The target is the bacterial outer membrane lipoprotein Blc.

Target sequence: MRFLLAVVAAFLLSACSSPTPPEGVKVVQNFDVQRYLGKWYEIARFDHRFESGLEQVTTTYSLRDDGGLNVINRGYNPDRGMWQQSMGEAYFTGNPRTAALKVSFFGPFYGGYNVIALDDNYRYALVCGPDRDYLWILSRTPSLPAKVKQQMLEIASRQGFAVEKLLWIKHAP

Starting minibinder sequence: QELYRFFSDYSKEANEAMRLLRRAEKTGSATFTSRQREIIKDLYYYLKFAGGDDEEAQELMKLIERLLR

Co-folded model of the target and the binder:
Amino acid sequence: MRFLLAVVAAFLLSACSSPTPPEGVKVVQNFDVQRYLGKWYEIARFDHRFESGLEQVTTTYSLRDDGGLNVINRGYNPDRGMWQQSMGEAYFTGNPRTAALKVSFFGPFYGGYNVIALDDNYRYALVCGPDRDYLWILSRTPSLPAKVKQQMLEIASRQGFAVEKLLWIKHAP
Amino acid sequence: QELYRFFSDYSKEANEAMRLLRRAEKTGSATFTSRQREIIKDLYYYLKFAGGDDEEAQELMKLIERLLR
Repeated sequence: MRFLLAVVAAFLLSACSSPTPPEGVKVVQNFDVQRYLGKWYEIARFDHRFESGLEQVTTTYSLRDDGGLNVINRGYNPDRGMWQQSMGEAYFTGNPRTAALKVSFFGPFYGGYNVIALDDNYRYALVCGPDRDYLWILSRTPSLPAKVKQQMLEIASRQGFAVEKLLWIKHAP
Repeated sequence: QELYRFFSDYSKEANEAMRLLRRAEKTGSATFTSRQREIIKDLYYYLKFAGGDDEEAQELMKLIERLLR
């Protein structure tokens, strides 16, 4: 391998732009990443191939030395009778007190990760991806109180998300 | 408890998909096994999530669409 790739990579880094939140969504401000770390249960999702069929899905965040996050996703695949795990990394796209991040599980390709609702105790989160085809509801517990569910759906619907598409994820009691 | 279909460390499958696409582009040949087609599809849907407006990602997605039709 010649050093030509290093020069090209340097040019690409200077020309690359991070994903941005979907137009018109409200990204959480005054975000404290330390309080966001640890395990979250995926209560609901818009379904996509990269996690299709998975149940009991969790994502776990820890802090990296470079200011980014380690991401560990786990899910149970009932068709294969086995657990699956993936590891990725996430970085803030701007001010770390604004909950707009980018996440990658492969190569230089990062998808948007934007927290658009979060309660004061960091127990429940509504997250959107790079556009309105990507939405998640996360909880510190494997279930979501009915009132919180109603609030999250209203926030998402008001911001143009087709909440009827949400798949609700089963978790073991 | 094993590996997710999408690997966080530039997995062998994703890199294999990239090599298959580059070869098909150079040769004009698009013969793939069932397994090869599945890992190329995995890459396609990952790029749909993570490619954004990246020109290389968009070119790869268009290439995949042509090859898997």

All structures and outcomes described here are computational predictions, and none is a laboratory measurement.

## Position 2

The first variant changes binder Glu2 to Ala and is a better predicted binder than the starting design. Glu2, in the N-terminal loop, rests against target Met82, whereas alanine has no stable partner, and the binder shifts on the target. Removing a long, charged side chain may let the loop settle differently, although the contacts do not establish this. The variant becomes the running best.

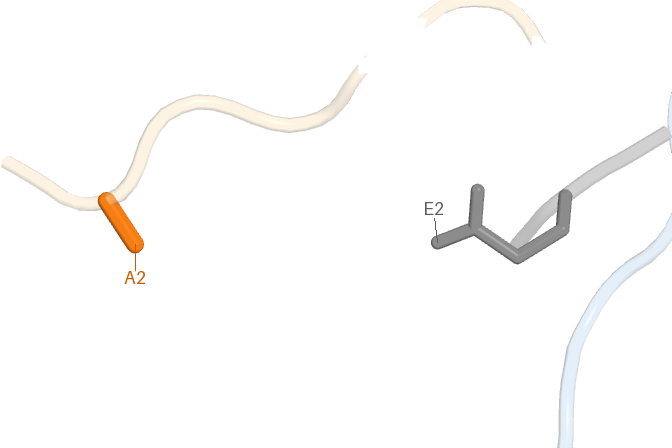
Glu2 to Ala, with the old binder overlaid on the new pose, the old side chain gray and the new orange; target residues, blue in these close-ups, are too distant to appear. Dashes in these pictures mark polar contacts in a single prediction; the text counts only contacts that most of the models share.

## Positions 1, 3, 54 and 55

Changing binder Gln1 to Met, Leu3 to Phe, Asp54 to Asn and Glu55 to Pro is expected to enhance affinity. The pose moves again, and previously idle N-terminal positions engage. Met1 packs against target Tyr113 and Trp136 and forms a backbone hydrogen bond to Asn73, while Phe3 meets target Phe50 and Phe105. In the loop before helix 3, Asn54 exchanges the aspartate's hydrogen bond to target Ser14 for packing on Phe109; position 55 remains unengaged.

Burying hydrophobic side chains among aromatic rings is a plausible source of the gain, but no change is isolated. All four are carried forward.

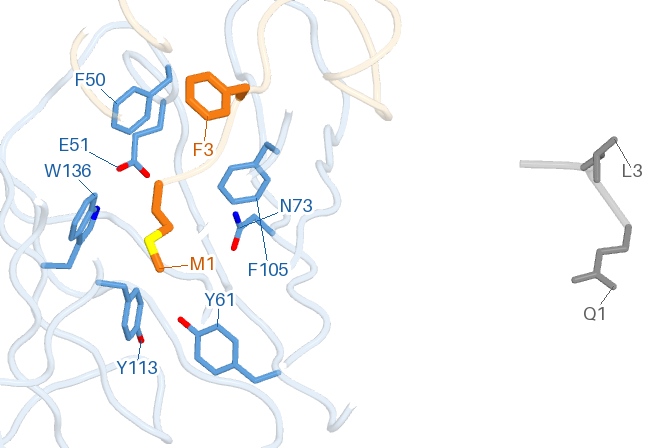
Leu3 to Phe and Gln1 to Met, overlaid on the new pose, with target residues including Phe50, Phe105, Tyr113 and Trp136.

## Positions 15 and 43

Binder Asn15 to Trp, combined with Leu43 to Lys, gives a much poorer predicted binder. Both original residues, on helices 1 and 2 respectively, lie against target Phe106. The tryptophan makes no lasting contact, the lysine only grazes the ring, and binder Tyr10, Ala14 and Met18 lose it too. Added bulk, added charge or both probably disrupt the largely nonpolar cradle around Phe106.

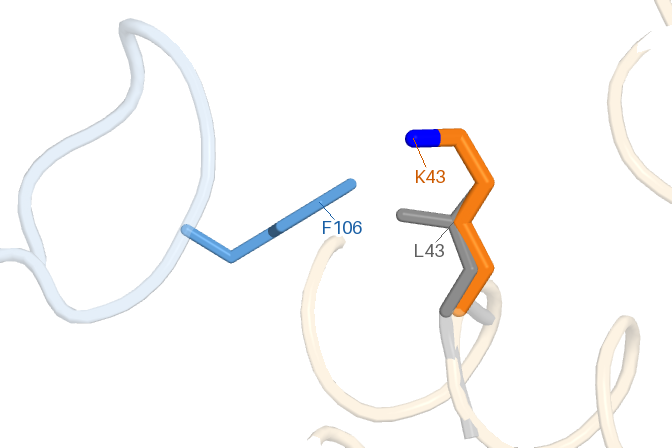
Leu43 to Lys beside target Phe106.

## Positions 4, 6, 15 and 46

Together, binder Tyr4 to Phe, Phe6 to Tyr, Asn15 to Val and Tyr46 to Asp are predicted to weaken binding greatly. No reliable pose emerges, so the new contacts cannot be described. In the running best, Tyr4 lies along target Gln85, Phe6 brushes Arg80 and Asn15 touches Phe106. Tyr46, on helix 2, hydrogen-bonds to target Ser104 and to the backbone of Phe105, Phe106 and Phe109, and packs on those phenylalanines. A short, charged aspartate is unlikely to reproduce this network, making it a reasonable but unconfirmed suspect.

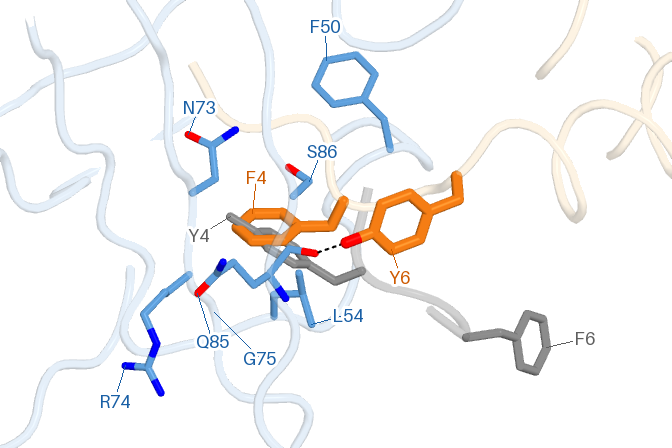
Tyr4 to Phe and Phe6 to Tyr, with target residues including Phe50, Asn73, Gln85 and Ser86.

## Position 2 with proline

Binder Ala2 to Pro leaves predicted affinity about the same. Where alanine only skims the target, proline packs on Phe50 and Phe105 and makes a backbone hydrogen bond to Ser86. Binder Met1, however, loses its hydrogen bond to target Asn73 and its packing on Trp136. The gains and losses may cancel, and alanine stays.

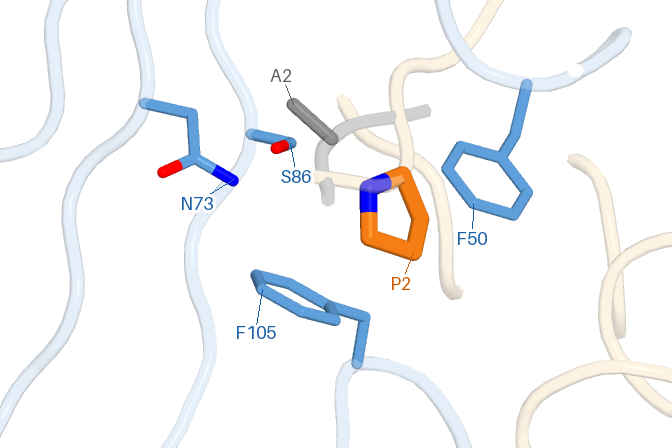
Ala2 to Pro near target Phe50, Asn73, Ser86 and Phe105.

## Positions 49 and 57

A large reduction in affinity is expected from binder Phe49 to Thr with Ala57 to Lys. Phe49, on helix 2, fills a pocket formed by target Phe50, Val103, Gly111, Pro130 and Tyr134. Threonine reaches only Phe50 and Tyr134, though it hydrogen-bonds to the latter. On helix 3, Lys57 touches target Phe109 as alanine does. The pose shifts, and the backbone hydrogen bond to target Tyr110 passes from binder Ala50 to Gly51. An underfilled pocket is a likely cause, but the lysine may contribute.

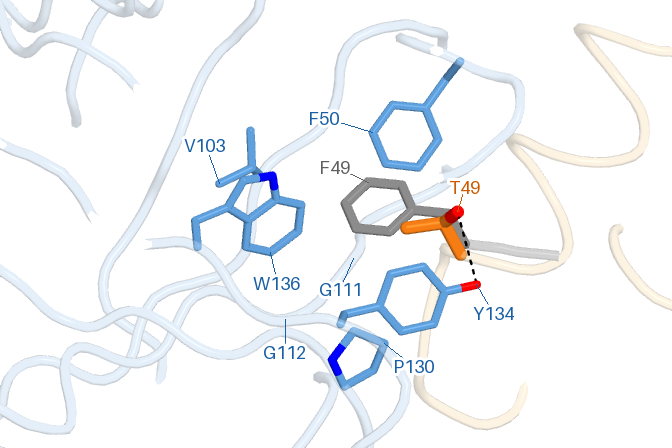
Phe49 to Thr among target residues including Phe50, Val103, Gly111, Pro130 and Tyr134.

## Position 47

With Leu47 changed to Trp, the design is a poorer predicted binder. Either side chain packs from helix 2 onto target Phe109. With tryptophan, however, binder Tyr46 loses its hydrogen bond to the Phe109 backbone, Tyr10 leaves target Phe106, and Tyr4 loses its backbone bond to target Gln84. The larger ring seems to displace its neighbours, and a new backbone bond from binder Phe49 to target Tyr134 does not compensate.

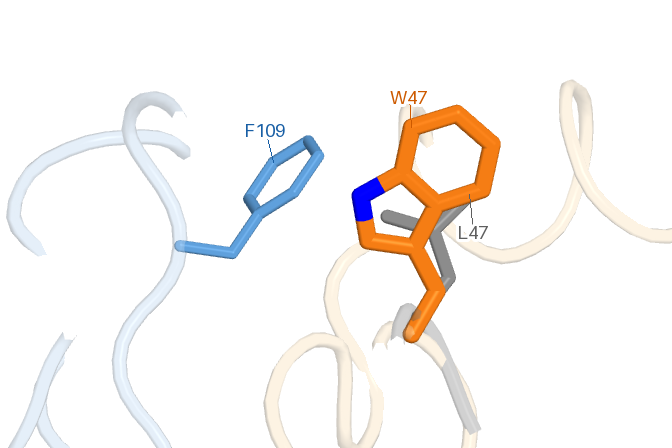
Leu47 to Trp against target Phe109.

## Position 48

Binder Lys48 to Leu is predicted to weaken binding sharply. Both residues make only glancing contact from helix 2 with target Tyr134, so the local contacts do not explain so large an effect. Elsewhere, the hydrogen bonds from binder Tyr46 to target Ser104 and from binder Tyr4 to target Gln84 disappear, suggesting an indirect disturbance.

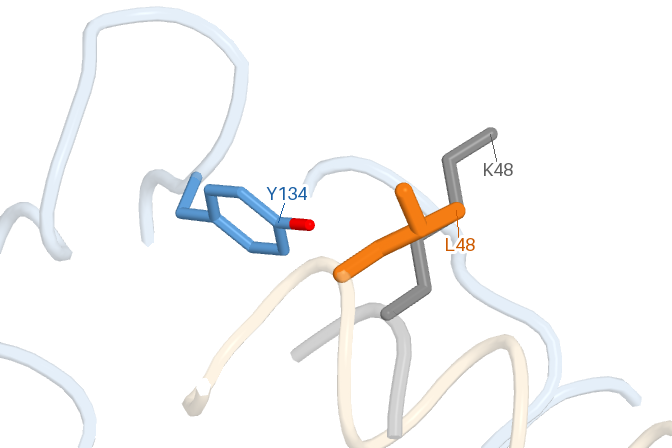
Lys48 to Leu beside target Tyr134.

## Positions 5 and 49

The variant carrying binder Arg5 to Tyr and Phe49 to Val is a far poorer predicted binder. Arg5, in the N-terminal loop, sits near the like charge of target Arg49 and makes a backbone hydrogen bond to Arg80. Tyrosine removes both the possible repulsion and the bond, merely brushing target Gln84. Val49 fails to reach target Val103 and Gly111, and binder Tyr46 loses its bond to target Ser104. Any electrostatic relief appears to be outweighed.

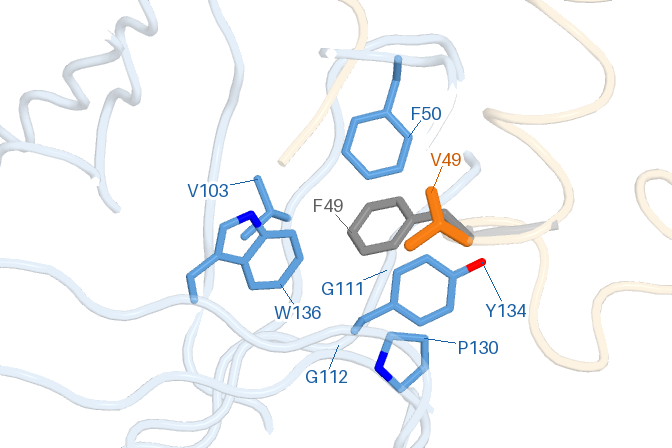
Phe49 to Val with target residues including Phe50, Val103, Gly111 and Tyr134.

## Positions 6 and 50

Changing binder Phe6 to Gln and Ala50 to Asp is expected to reduce affinity severely, and the complex can no longer be placed with confidence. Phe6 has only slight contact with target Arg80. Ala50, at the end of helix 2, fits against target Phe109 and Tyr110 and shares a backbone hydrogen bond with Tyr110. A carboxylate would probably be costly to bury there, although the two changes cannot be separated.

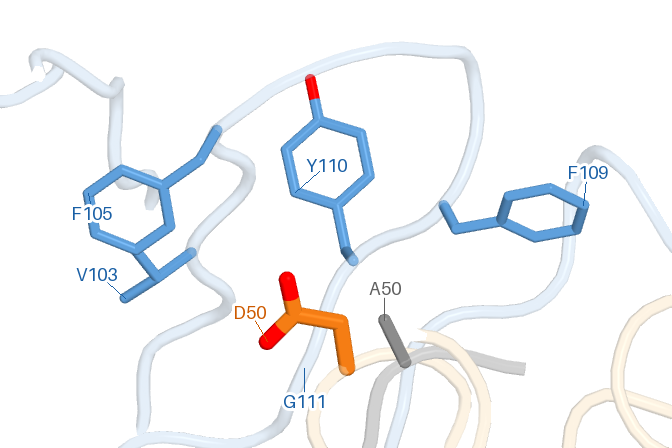
Ala50 to Asp near target Val103, Phe105, Phe109, Tyr110 and Gly111.

## Position 11

Predicted binding is essentially unchanged by binder Ser11 to Gln, on helix 1. Serine lightly touches target Phe105 and Phe106, while the longer glutamine packs on Phe106. This edge of the site apparently accepts either polar side chain, and serine is retained.

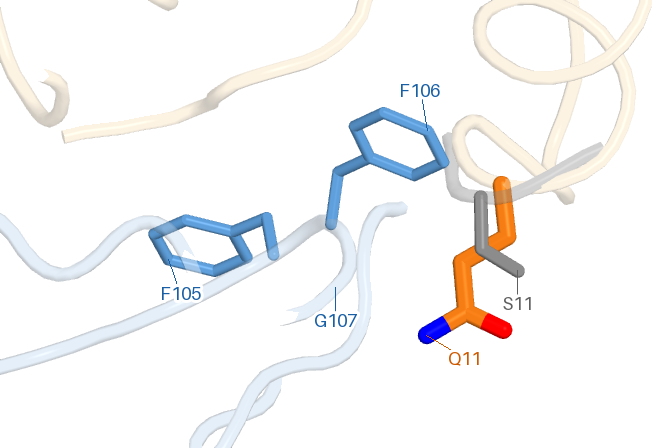
Ser11 to Gln beside target Phe105, Phe106 and Gly107.

## Positions 5 and 46

Binder Arg5 to His together with Tyr46 to Trp is predicted to weaken binding. Histidine gives up the backbone bond to target Arg80 and only grazes Gln84. Trp46 still packs on target Phe105 and Phe106 and bonds to the Phe106 backbone, but the hydrogen bonds to Ser104, Phe105 and Phe109 are gone. An indole may supply the aromatic surface without replacing the tyrosine hydroxyl, though the histidine could share responsibility.

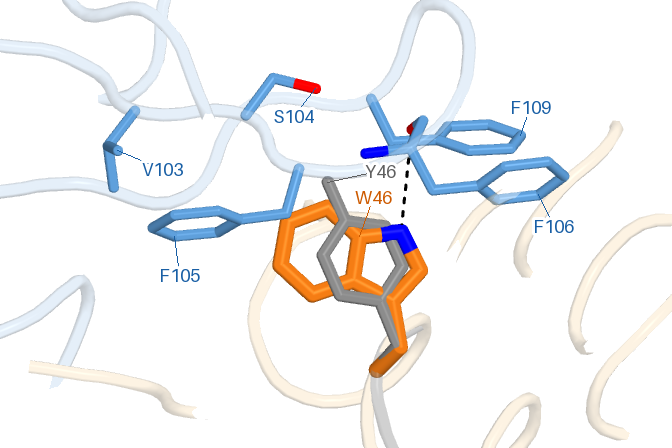
Tyr46 to Trp with target Val103, Ser104, Phe105, Phe106 and Phe109.

## Position 49 with valine

On its own, binder Phe49 to Val yields a much poorer predicted binder. Valine keeps target Phe50, Pro130 and Tyr134 but again falls short of Val103 and Gly111. This change is therefore sufficient for a large loss without Arg5 to Tyr. Hydrophobicity alone seems inadequate here, and the pocket probably needs the reach of an aromatic ring.

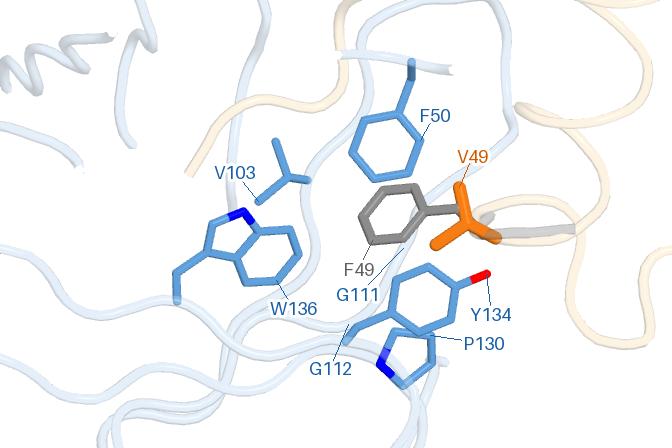
Phe49 to Val in the site lined by target Phe50, Val103, Gly111, Pro130 and Tyr134.

## Position 14

Binder Ala14 to Lys is expected to reduce affinity. Alanine sits on helix 1 against target Phe106, whereas lysine finds no stable contact. Binder Tyr10 also leaves Phe106, and binder Phe6 and Phe7 meet it instead. The long, charged side chain presumably cannot occupy the methyl group's place, forcing the packing to rearrange.

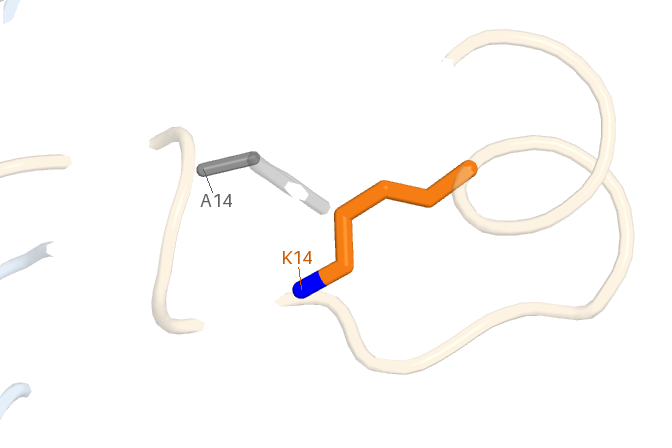
Ala14 to Lys, with the old binder overlaid on the new pose and no target residue near enough to show.

## Positions 4 and 45

Binder Tyr4 to Ser, paired with Tyr45 to Asp, is predicted to strengthen binding. Serine keeps the backbone bond to target Gln84 but gives up the packing on Gln85 and the backbone bond with Phe50, which binder Phe3 makes in this variant. On helix 2, Asp45 packs on target Arg49 as tyrosine does and adds hydrogen bonds to the backbone of Arg49 and Phe50. Binder Phe49 also gains a backbone bond to target Tyr134, while Met1 loses its bond to target Asn73.

A carboxylate suits backbone amides beside an arginine, and a smaller residue 4 may ease the loop's fit, but neither change is tested alone. Both enter the running best.

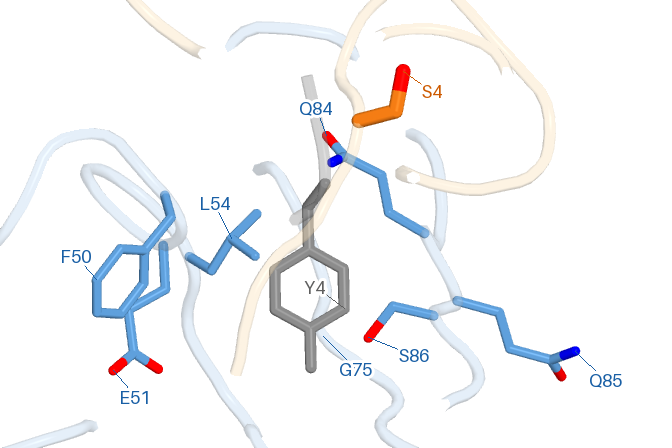
Tyr4 to Ser with target residues including Phe50, Gln84, Gln85 and Ser86.

## Positions 2 and 57

Binder Ala2 to Arg and Ala57 to His together make a far poorer predicted binder. Ala2 now packs on target Phe105 and forms a backbone bond to Ser86; arginine does neither. His57 remains against target Phe109. The pose shifts, with binder Met1 leaving target Phe50 and binder Phe3 leaving target Glu51 and Leu54. As with the original glutamate, a long, charged residue 2 may hinder the loop, although the histidine cannot be excluded.

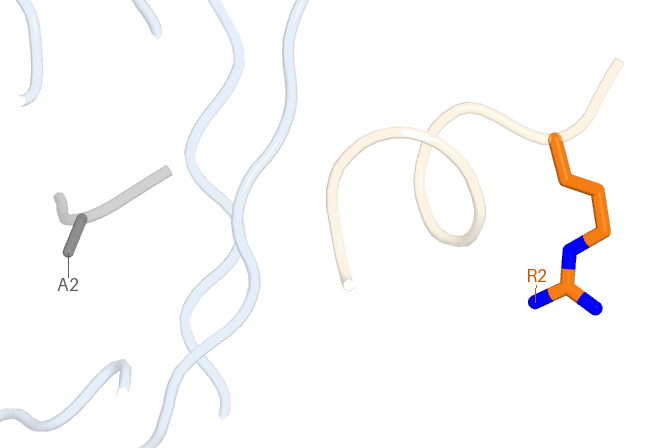
Ala2 to Arg, with the old binder overlaid on the new pose and no target residue within drawing range.

## Position 49 with tyrosine

Binder Phe49 to Tyr makes little difference to predicted affinity. Tyrosine loses target Val103 but retains Phe50, Gly111, Pro130 and Tyr134, and adds a hydrogen bond to the Gly112 backbone. Set against valine and threonine, this suggests that a ring filling the pocket matters more than the Val103 contact itself. Phenylalanine is kept.

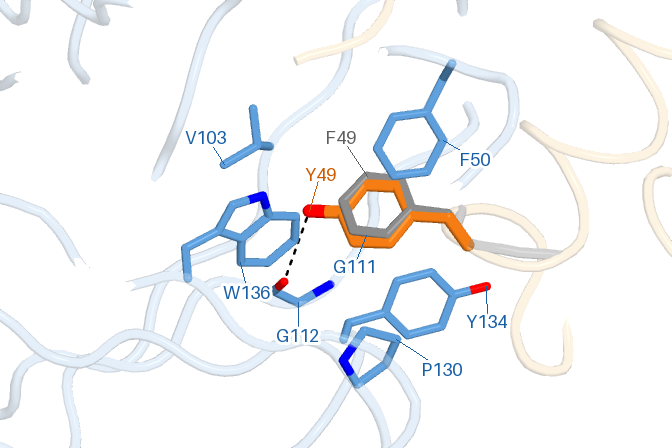
Phe49 to Tyr with target residues including Phe50, Gly111, Gly112, Pro130 and Tyr134.

## Positions 3, 22, 41 and 48

The combination of binder Phe3 to Tyr, Arg22 to Met, Lys41 to Arg and Lys48 to Tyr is expected to reduce affinity greatly. Phe3 nestles among target Glu51, Leu54, Val57 and the strand segments Asn73 to Gly75 and Gln84 to Ser86. Tyr3 touches only target Arg49, and in the shifted pose binder Met1 and Ala2 also lose contacts. Met22, on helix 1, picks up target Leu4 where arginine has no partner, Arg41 stays on target Arg49, and Tyr48 presses more closely on Tyr134. The Phe3 pocket may lack room for a hydroxyl, but Lys48 has also proved sensitive, so the cause is uncertain.

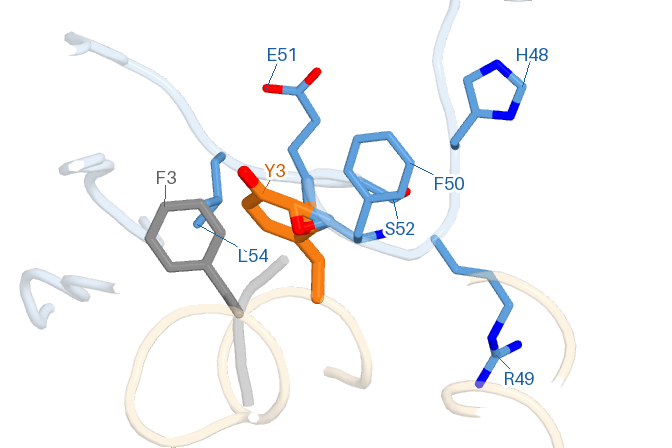
Phe3 to Tyr, overlaid on the new pose, with target residues including Arg49, Phe50, Glu51 and Leu54.

## What the predictions favor

The best design overall carries Gln1 to Met, Glu2 to Ala, Leu3 to Phe, Tyr4 to Ser, Tyr45 to Asp, Asp54 to Asn and Glu55 to Pro. It is a far better predicted binder than the starting design, with a confidently modelled interface.

Final sequence: MAFSRFFSDYSKEANEAMRLLRRAEKTGSATFTSRQREIIKDLYDYLKFAGGDNPEAQELMKLIERLLR

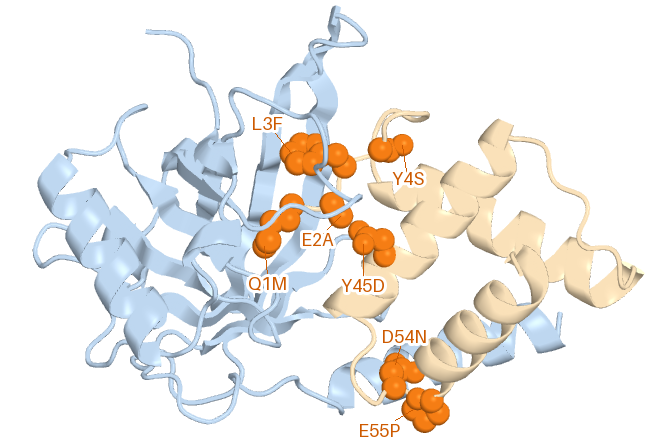
The final complex, with the target pale blue, the binder pale orange and the side chains that differ from the start as orange spheres.

On helix 2, the predictions favor phenylalanine or tyrosine at binder position 49, tyrosine at 46 to bond with the target's Ser104 to Phe109 segment, and a small, nonpolar residue at 50. Target Phe106 and Phe109 prefer closely fitting nonpolar partners, including binder Ala14, Leu43, Leu47 and Ala57. Target Arg49 is met by acidic residues, with salt bridges from binder Glu38 and Asp42 and backbone contacts from Asp45. The binder's N-terminal loop fares best with hydrophobic Met1 and Phe3, a compact residue 2 and serine at 4, though some of these preferences rest on combined changes.

The clearest changes to avoid in the binder are valine at 49, lysine at 14, tryptophan at 47 and, for reasons the contacts leave unclear, leucine at 48. Variants that replace Tyr46, or place a charge at 2, 43 or 50, are also predicted to bind less well.